The target is a DUF2147 domain-containing protein from Algimonas.

Target sequence: MKLLVIAFALSAASAPAFASDSVHGLWLTEAGTGTVRVADCGDGTPCGIIETAEIPDGEPATDVNNADPAKRNEPIIGLTMLDGFEQSGDKWKKGRIYNPEDGKSYKSSIQLDDDPGVLKVKGCIAFLCQTQRWTRVEE

Starting nanobody, numbered sequentially along the chain: QVQLVESGGGLVQVGGSLRLSCVVSGSIDDDAIMGWYRQAPGKRREMVADITSDGLTKYAGSVKGRFTISRDNAKKTSYLQMNNVKPEDTGVYYCRLKDDDEYWGQGTQVTVSS

The two are predicted to dock like this:
């Protein structure tokens, strides 16, 4: 029996996976201590949800520094870390980044770097800003 | 490539007014801080005013109440309105853009005369 057809199926194989040109995806934080999944909030804007987090030995895996005592027992994994963005070209701005380490939110913007495997995540209060470079996790 | 081009400098009499403009070309971070700095001959460059993308302002004490910084984010332009100018306001005025990197214009001369 002739069977050459299967050998040529490899020529129709999809191109290798590309780095996404979107802020969506799974991102490793700059410190390497957690991952954040960025996806649509349901309104066409990005949200970032903490998917994994390194919890130091002896520390709780909950949002213990939250200013609202009623929220302090909620798990860190699953928290909304990024939300509230407005689109401005290839950048999302005027958003919010929540830092569970200090229980505070900062004005935020996010944008892909020239390397689309890198997400620039900026947090600002007044004239003080910090930008982190998060790296895409291939799935 | 980001470039900053100042305009509006020149000669102004003591007590007069002048408006400086800075147009940014190239791709910029919309959350970048725009500002104006100045340098008099033989002196260090000093901050005059800064403005955030959402309009928060900061001024040097020597210009507060006399100068006003503003920006038009759609035009990628900042403005420095200089009122009630004094001889000590004489110098080269530089536009500054700050995000992860720092960018400067070539400067525009302001000369305050009696």

All structures and binding outcomes here are computed predictions, and none has been tested by experiment.

## Mutant 1: position 50

Asp50→Phe, in the binder's CDR2, is predicted to weaken binding greatly. Asp50 lies against the target's Phe127, so a second aromatic ring might seem a natural partner, yet the mutant cannot be placed on the target with confidence. The ring may be too bulky for this spot. The starting design stays.

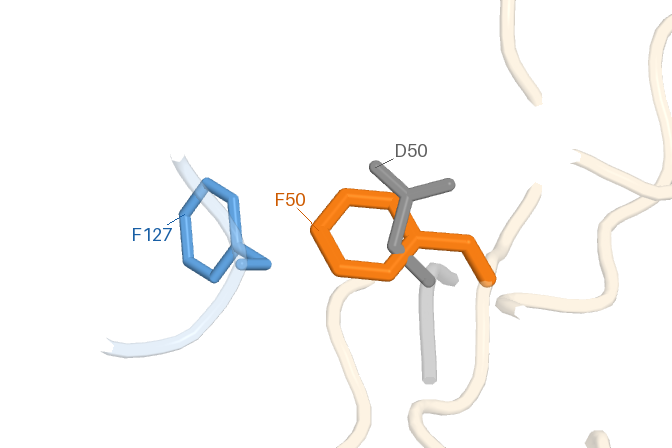
Asp50→Phe beside target Phe127, with the old side chain in gray, the new one in orange and the target in blue. Only one of the repeated predictions is pictured each time, with dashes for its possible hydrogen bonds; the text counts only contacts that most of the models share.

## Mutant 2: position 100

With Asp100→Met in CDR3, predicted affinity increases. The aspartate only grazes the target's Lys120, Lys122 and Thr131. Methionine settles against target Lys91, Ser109, Ile110, Lys120 and Lys122, with a backbone hydrogen bond to Thr131. Lysine has a long hydrocarbon stem beneath its charge, which probably suits a flexible, nonpolar neighbor.

CDR1 gains too: Ser27 forms a backbone hydrogen bond with target Lys91, Asp29 hydrogen-bonds to Ser109, and Asp31 meets Lys107. Binder Leu56 loses its contact with target Ala126. This mutant becomes the best design so far, and Met100 is carried forward.

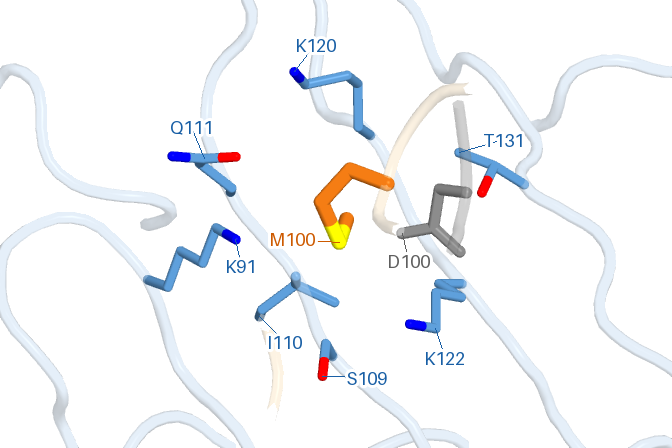
Asp100→Met among target Lys91, Ser109, Ile110, Lys120, Lys122 and Thr131, with the old binder laid onto the new pose.

## Mutant 3: positions 30 and 31

The CDR1 pair Asp30→Asn and Asp31→Gln is far inferior by the score to the best design so far. Asp30 forms salt bridges with target Lys93 and Lys94, while Asp31 forms one with Lys122 and rests against Lys107 and Cys124. With both acids turned into neutral amides, no reliable binding pose emerges. Lost charge pairing is a likely cause, though the two changes cannot be judged separately.

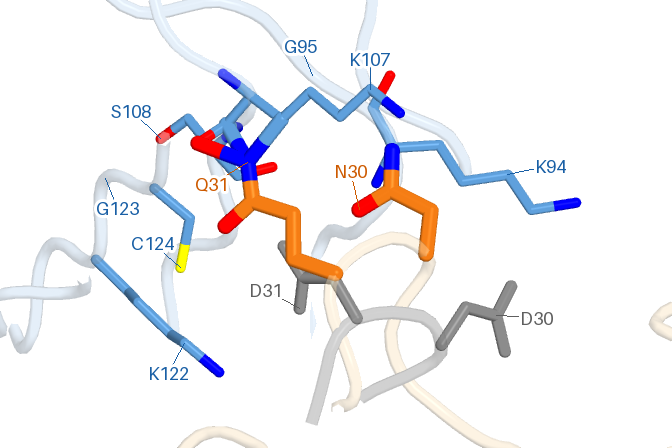
Asp30→Asn and Asp31→Gln near target Lys94, Lys107, Lys122 and Cys124.

## Mutant 4: position 101

After Asp101→Gly in CDR3, predicted binding is sharply reduced. Asp101 sits near a like charge, the target's Asp113, but also forms salt bridges with target Lys120 and Arg133. Glycine removes repulsion and attraction together, and the modelled complex becomes uncertain. The bridges probably outweigh the repulsion, and glycine may also loosen the loop.

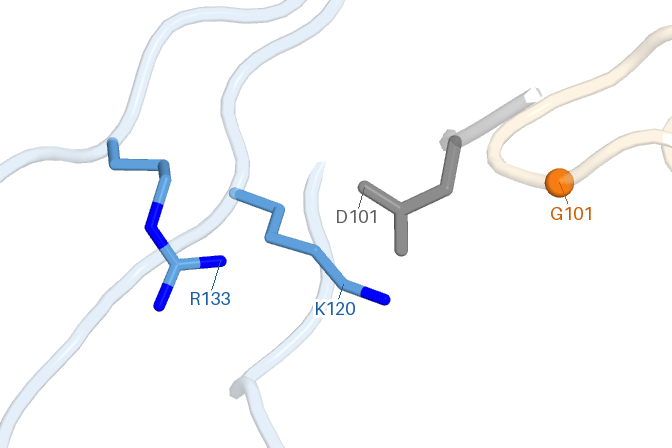
Asp101→Gly with target Lys120 and Arg133.

## Mutant 5: positions 98 and 99

Lys98→Tyr and Asp99→Phe put two rings into CDR3, and predicted affinity decreases steeply. Lys98 leans on target Cys129, and Asp99 pairs with the charges of target Lys91 and Lys122. The mutant has no dependable pose. Phenylalanine cannot replace those salt bridges, but added bulk at either position could also be responsible.

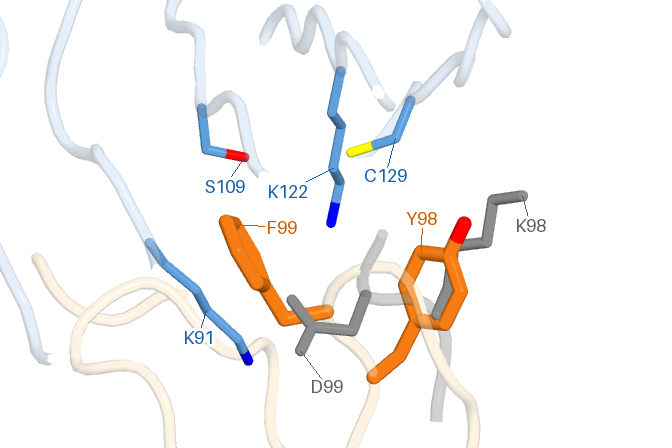
Lys98→Tyr and Asp99→Phe near target Lys91, Ser109, Lys122 and Cys129.

## Mutant 6: position 33

Ile33→Glu, in CDR1, is predicted to weaken binding severely. Isoleucine gives the target's Phe127 a hydrophobic partner, and with glutamate the binder finds no convincing placement. Although the target offers many lysines, this position faces an aromatic ring, where a charge is probably costly to bury.

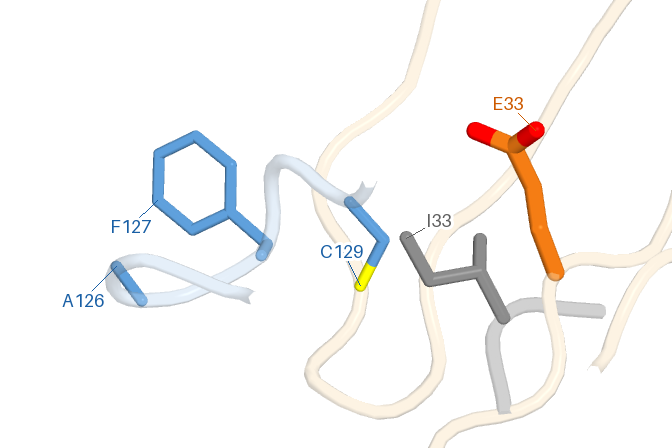
Ile33→Glu beside target Ala126, Phe127 and Cys129.

## Mutant 7: positions 50 and 98

Combining Asp50→Tyr in CDR2 with Lys98→Trp in CDR3 gives a mutant that is far inferior by the score. The original residues touch target Phe127 and Cys129, respectively, while the mutant's pose is too uncertain to assign contacts. Crowding by large rings would fit this result along with mutants 1 and 5, but only position 50 has received a ring on its own.

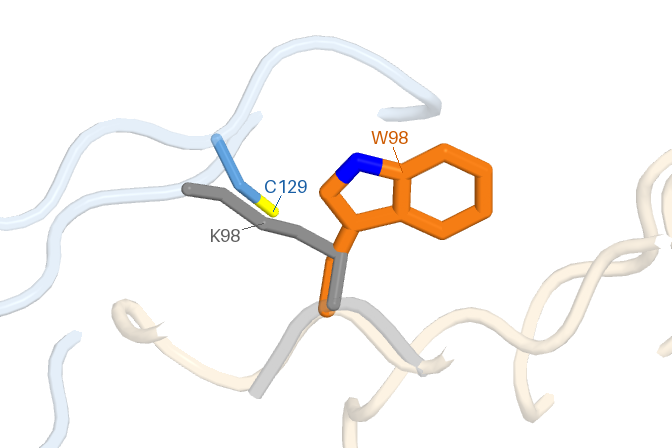
Lys98→Trp near target Cys129, with the mutant laid onto the earlier design's pose.

## Mutant 8: position 30

Predicted binding is reduced by Asp30→Phe in CDR1. The salt bridges to target Lys93 and Lys94 disappear, and the ring finds no lasting partner. Neighbors suffer as well: binder Ser27 loses its backbone hydrogen bond to target Lys91, and binder Asp29 loses its links to Ser109 and Lys122. The change appears to disturb how the surrounding loop sits.

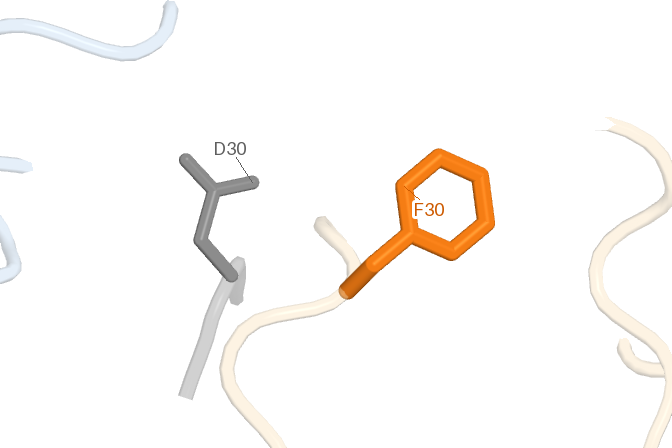
Asp30→Phe, with the old binder laid onto the new pose and no target residue close enough to draw.

## Mutant 9: positions 30 and 99

When Asp30→Glu in CDR1 is joined by Asp99→Gln in CDR3, predicted affinity decreases greatly. The first change lengthens the acid facing target Lys93 and Lys94, and the second neutralizes the one facing Lys91 and Lys122. No trustworthy complex results. As in mutant 5, losing the charge at position 99 is a plausible cause, but again it comes with a second change.

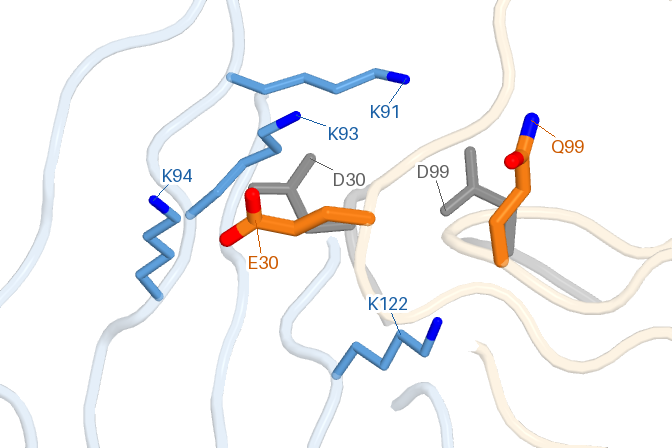
Asp30→Glu and Asp99→Gln with target Lys91, Lys93, Lys94 and Lys122.

## Mutant 10: positions 29 and 100

Asp29→Glu in CDR1 and Met100→Leu in CDR3 are together predicted to weaken binding by a wide margin. Asp29 forms salt bridges with target Lys91 and Lys122 and a hydrogen bond with Ser109, and Met100 lies against those same residues. Both changes are conservative, yet the binder's position is no longer well defined. This shared patch may be sensitive to shape, whether a longer acid or a branched hydrophobic side chain.

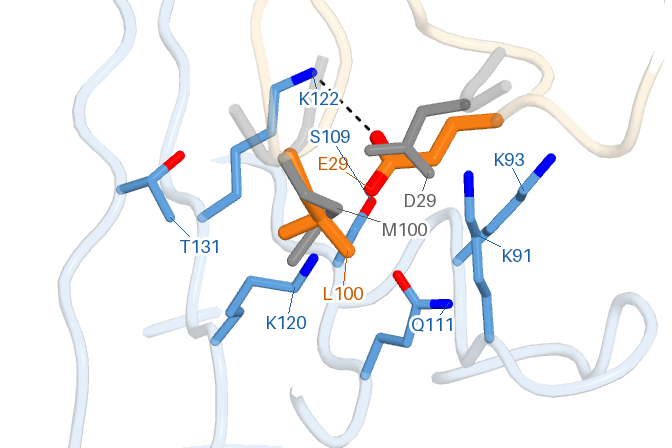
Asp29→Glu and Met100→Leu among target Lys91, Lys93, Ser109, Lys120, Lys122 and Thr131.

## Mutant 11: positions 29 and 31

The mutant carrying Asp29→Tyr and Asp31→Glu in CDR1 is inferior by the score. Tyr29 has no stable contact, giving up the aspartate's bonds to target Lys91, Lys122 and Ser109. Glu31 leaves target Lys107, Lys122 and Cys124 to rest on Lys93 and Lys94, hydrogen-bonding to Ser109 and the Lys94 backbone. These new contacts may partly offset the loss.

Elsewhere, binder Met100 trades its backbone hydrogen bond with target Thr131 for simple packing, and binder Ser27 loses its bond to target Lys91.

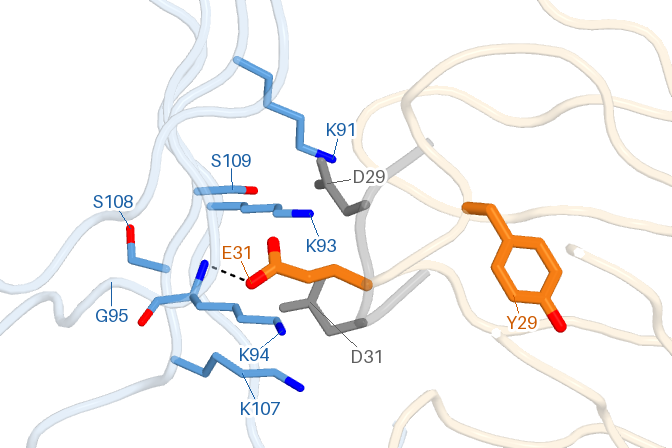
Asp29→Tyr and Asp31→Glu near target Lys91, Lys93, Lys94, Lys107 and Ser109.

## Mutant 12: positions 51 and 56

Ile51→Val and Leu56→Ile, both in CDR2, are predicted to strengthen binding greatly. Ile51 only brushes the target's Phe127 and Leu56 rests on it, while neither replacement keeps a steady target contact. Their own contacts therefore do not explain the gain, and neither change can take the credit alone.

Around them, binder Asp31 now reaches target Phe127 and Cys129, and binder Asp54 also meets Phe127. The binder's Asp50 and Lys58 leave that ring, and its Asp30 stops packing against target Lys94. The loops may be settling more favorably around Phe127. This is now the best design so far, carrying Val51, Ile56 and Met100 forward.

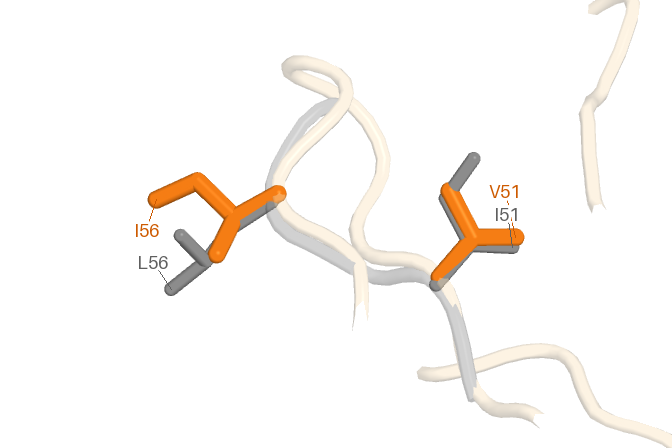
Ile51→Val and Leu56→Ile, with the old binder laid onto the new pose and no target residue near enough to show.

## Mutant 13: position 29

With Asp29→Asn in CDR1, predicted binding is strongly reduced. In the best design so far, Asp29 nestles among target Lys91, Lys93 and Lys122, forming salt bridges with Lys91 and Lys122 and a hydrogen bond with Ser109. Asparagine has nearly the same shape but yields no reliable pose, which suggests that the negative charge matters here.

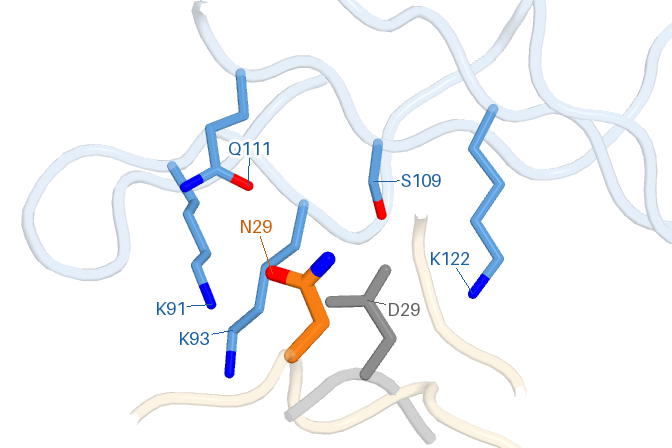
Asp29→Asn among target Lys91, Lys93, Ser109, Gln111 and Lys122.

## Mutant 14: position 54

Asp54→Ser shortens a CDR2 side chain, and predicted affinity decreases. Asp54 lies against target Phe127, whereas serine makes no persistent contact. The binder's Asp31 and Thr52 also lose that ring, and its Met100 loses target Gln111. Asp54 may help hold the group of residues around Phe127 in place.

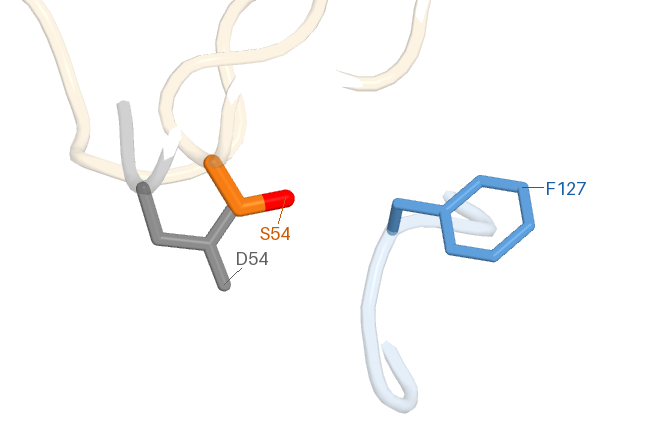
Asp54→Ser beside target Phe127.

## Mutant 15: positions 31 and 52

Asp31→Ile in CDR1 with Thr52→Trp in CDR2 is far inferior by the score. Asp31 combines a salt bridge to target Lys122 with packing against Cys124, Phe127 and Cys129, and Thr52 also touches Phe127. More hydrophobic residues might seem suited to this patch, but the mutant cannot be positioned reliably. The lost charge, the bulk of tryptophan or both could be the reason.

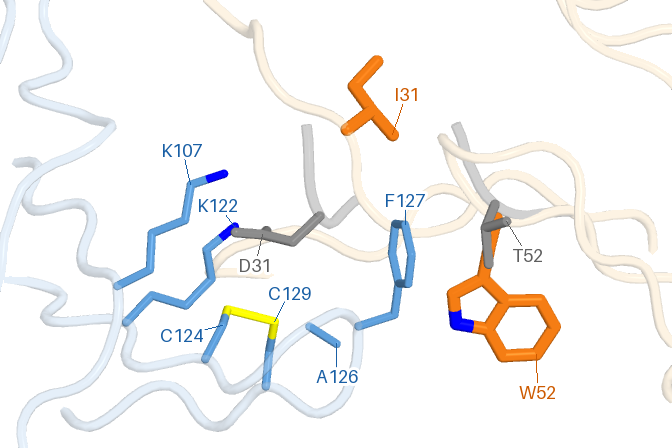
Asp31→Ile and Thr52→Trp near target Lys122, Cys124, Phe127 and Cys129, with the mutant laid onto the earlier design's pose.

## Mutant 16: position 98

Lys98→Ser in CDR3 is predicted to weaken binding substantially. Lys98 has no steady target contact in the best design so far, and serine just skims target Lys122, but the binder shifts on the target. Its Ser27 and Ile28 lose their hydrogen bonds to target Ser88, Lys91 and Lys93. Binder Asp30 gains a salt bridge to Lys93, and Asp50 and Ile56 reach target Phe127, evidently without making up the difference. Lys98 may act indirectly, perhaps by supporting the binder's acidic loops.

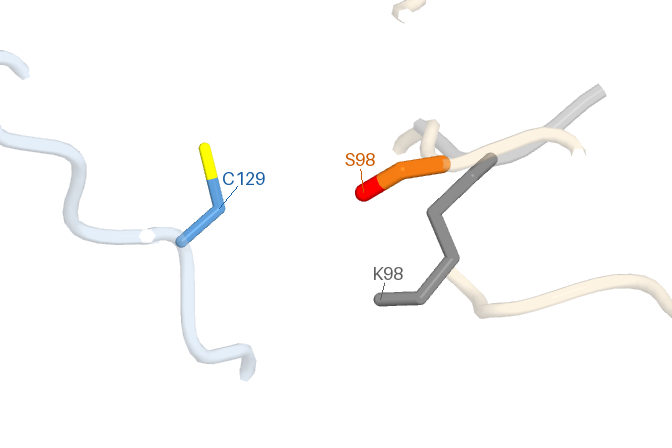
Lys98→Ser near target Cys129.

## Mutant 17: position 29

For Asp29→Ser in CDR1, predicted affinity decreases sharply. Serine can hydrogen-bond but cannot reproduce the salt bridges to target Lys91 and Lys122, and no credible pose is found. Asparagine and serine each lose alone, and glutamate and tyrosine each lose alongside another change, so a short acid seems the best fit.

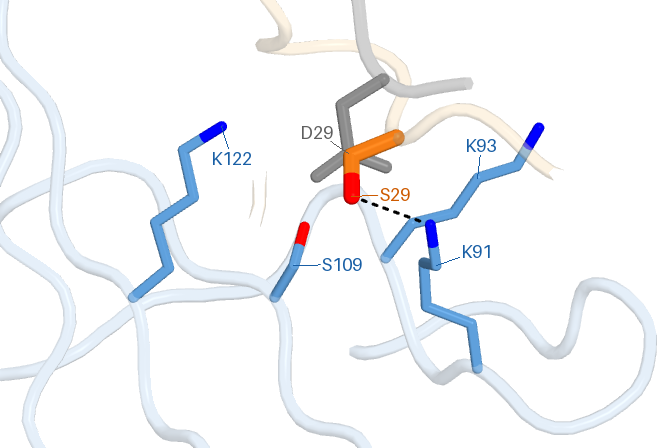
Asp29→Ser with target Lys91, Lys93, Ser109 and Lys122.

## The final design and what the target favors

The best design overall is mutant 12, which carries Ile51→Val, Leu56→Ile and Asp100→Met. It is far superior to the start by the score, and its interface is predicted with moderate confidence.

Final sequence: QVQLVESGGGLVQVGGSLRLSCVVSGSIDDDAIMGWYRQAPGKRREMVADVTSDGITKYAGSVKGRFTISRDNAKKTSYLQMNNVKPEDTGVYYCRLKDMDEYWGQGTQVTVSS

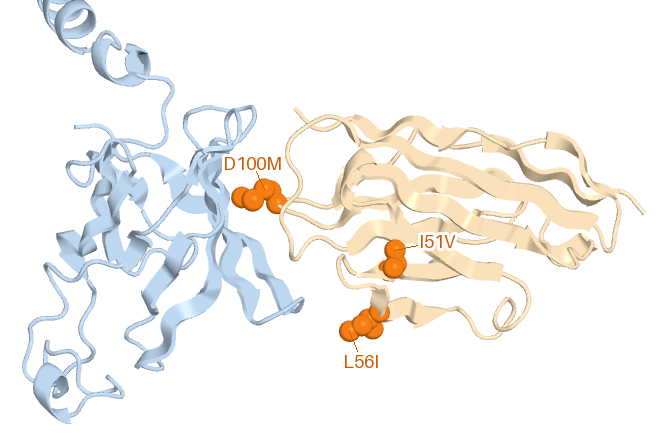
The whole final complex, with the target in pale blue, the binder in pale orange and the side chains that differ from the start as orange spheres.

The predictions favor acids facing the target's basic strands. Binder Asp29 and Asp99 pair with target Lys91 and Lys122, Asp31 with Lys122, and Asp101 with Lys120 and Arg133. Single changes support Asp29 and Asp101, while the evidence for Asp31 and Asp99 comes from paired changes. Binder position 100 is the exception, where flexible, nonpolar methionine is preferred to aspartate. The binder's Ser27 and Ile28 add hydrogen bonds, largely through the backbone.

Around the target's Phe127, the predictions favor modestly sized side chains: binder Asp31, Thr52 and Asp54 touch the ring, and the Val51 and Ile56 pair seems to help indirectly. Binder Lys98 and Asp30 are also worth keeping, although neither is a main contact in the final model.

The changes to avoid, by these predictions, are neutralizing the salt-bridging aspartates, putting an acid at binder position 33, trimming position 54 or 98 to serine, and adding large aromatic rings beside the target's Phe127.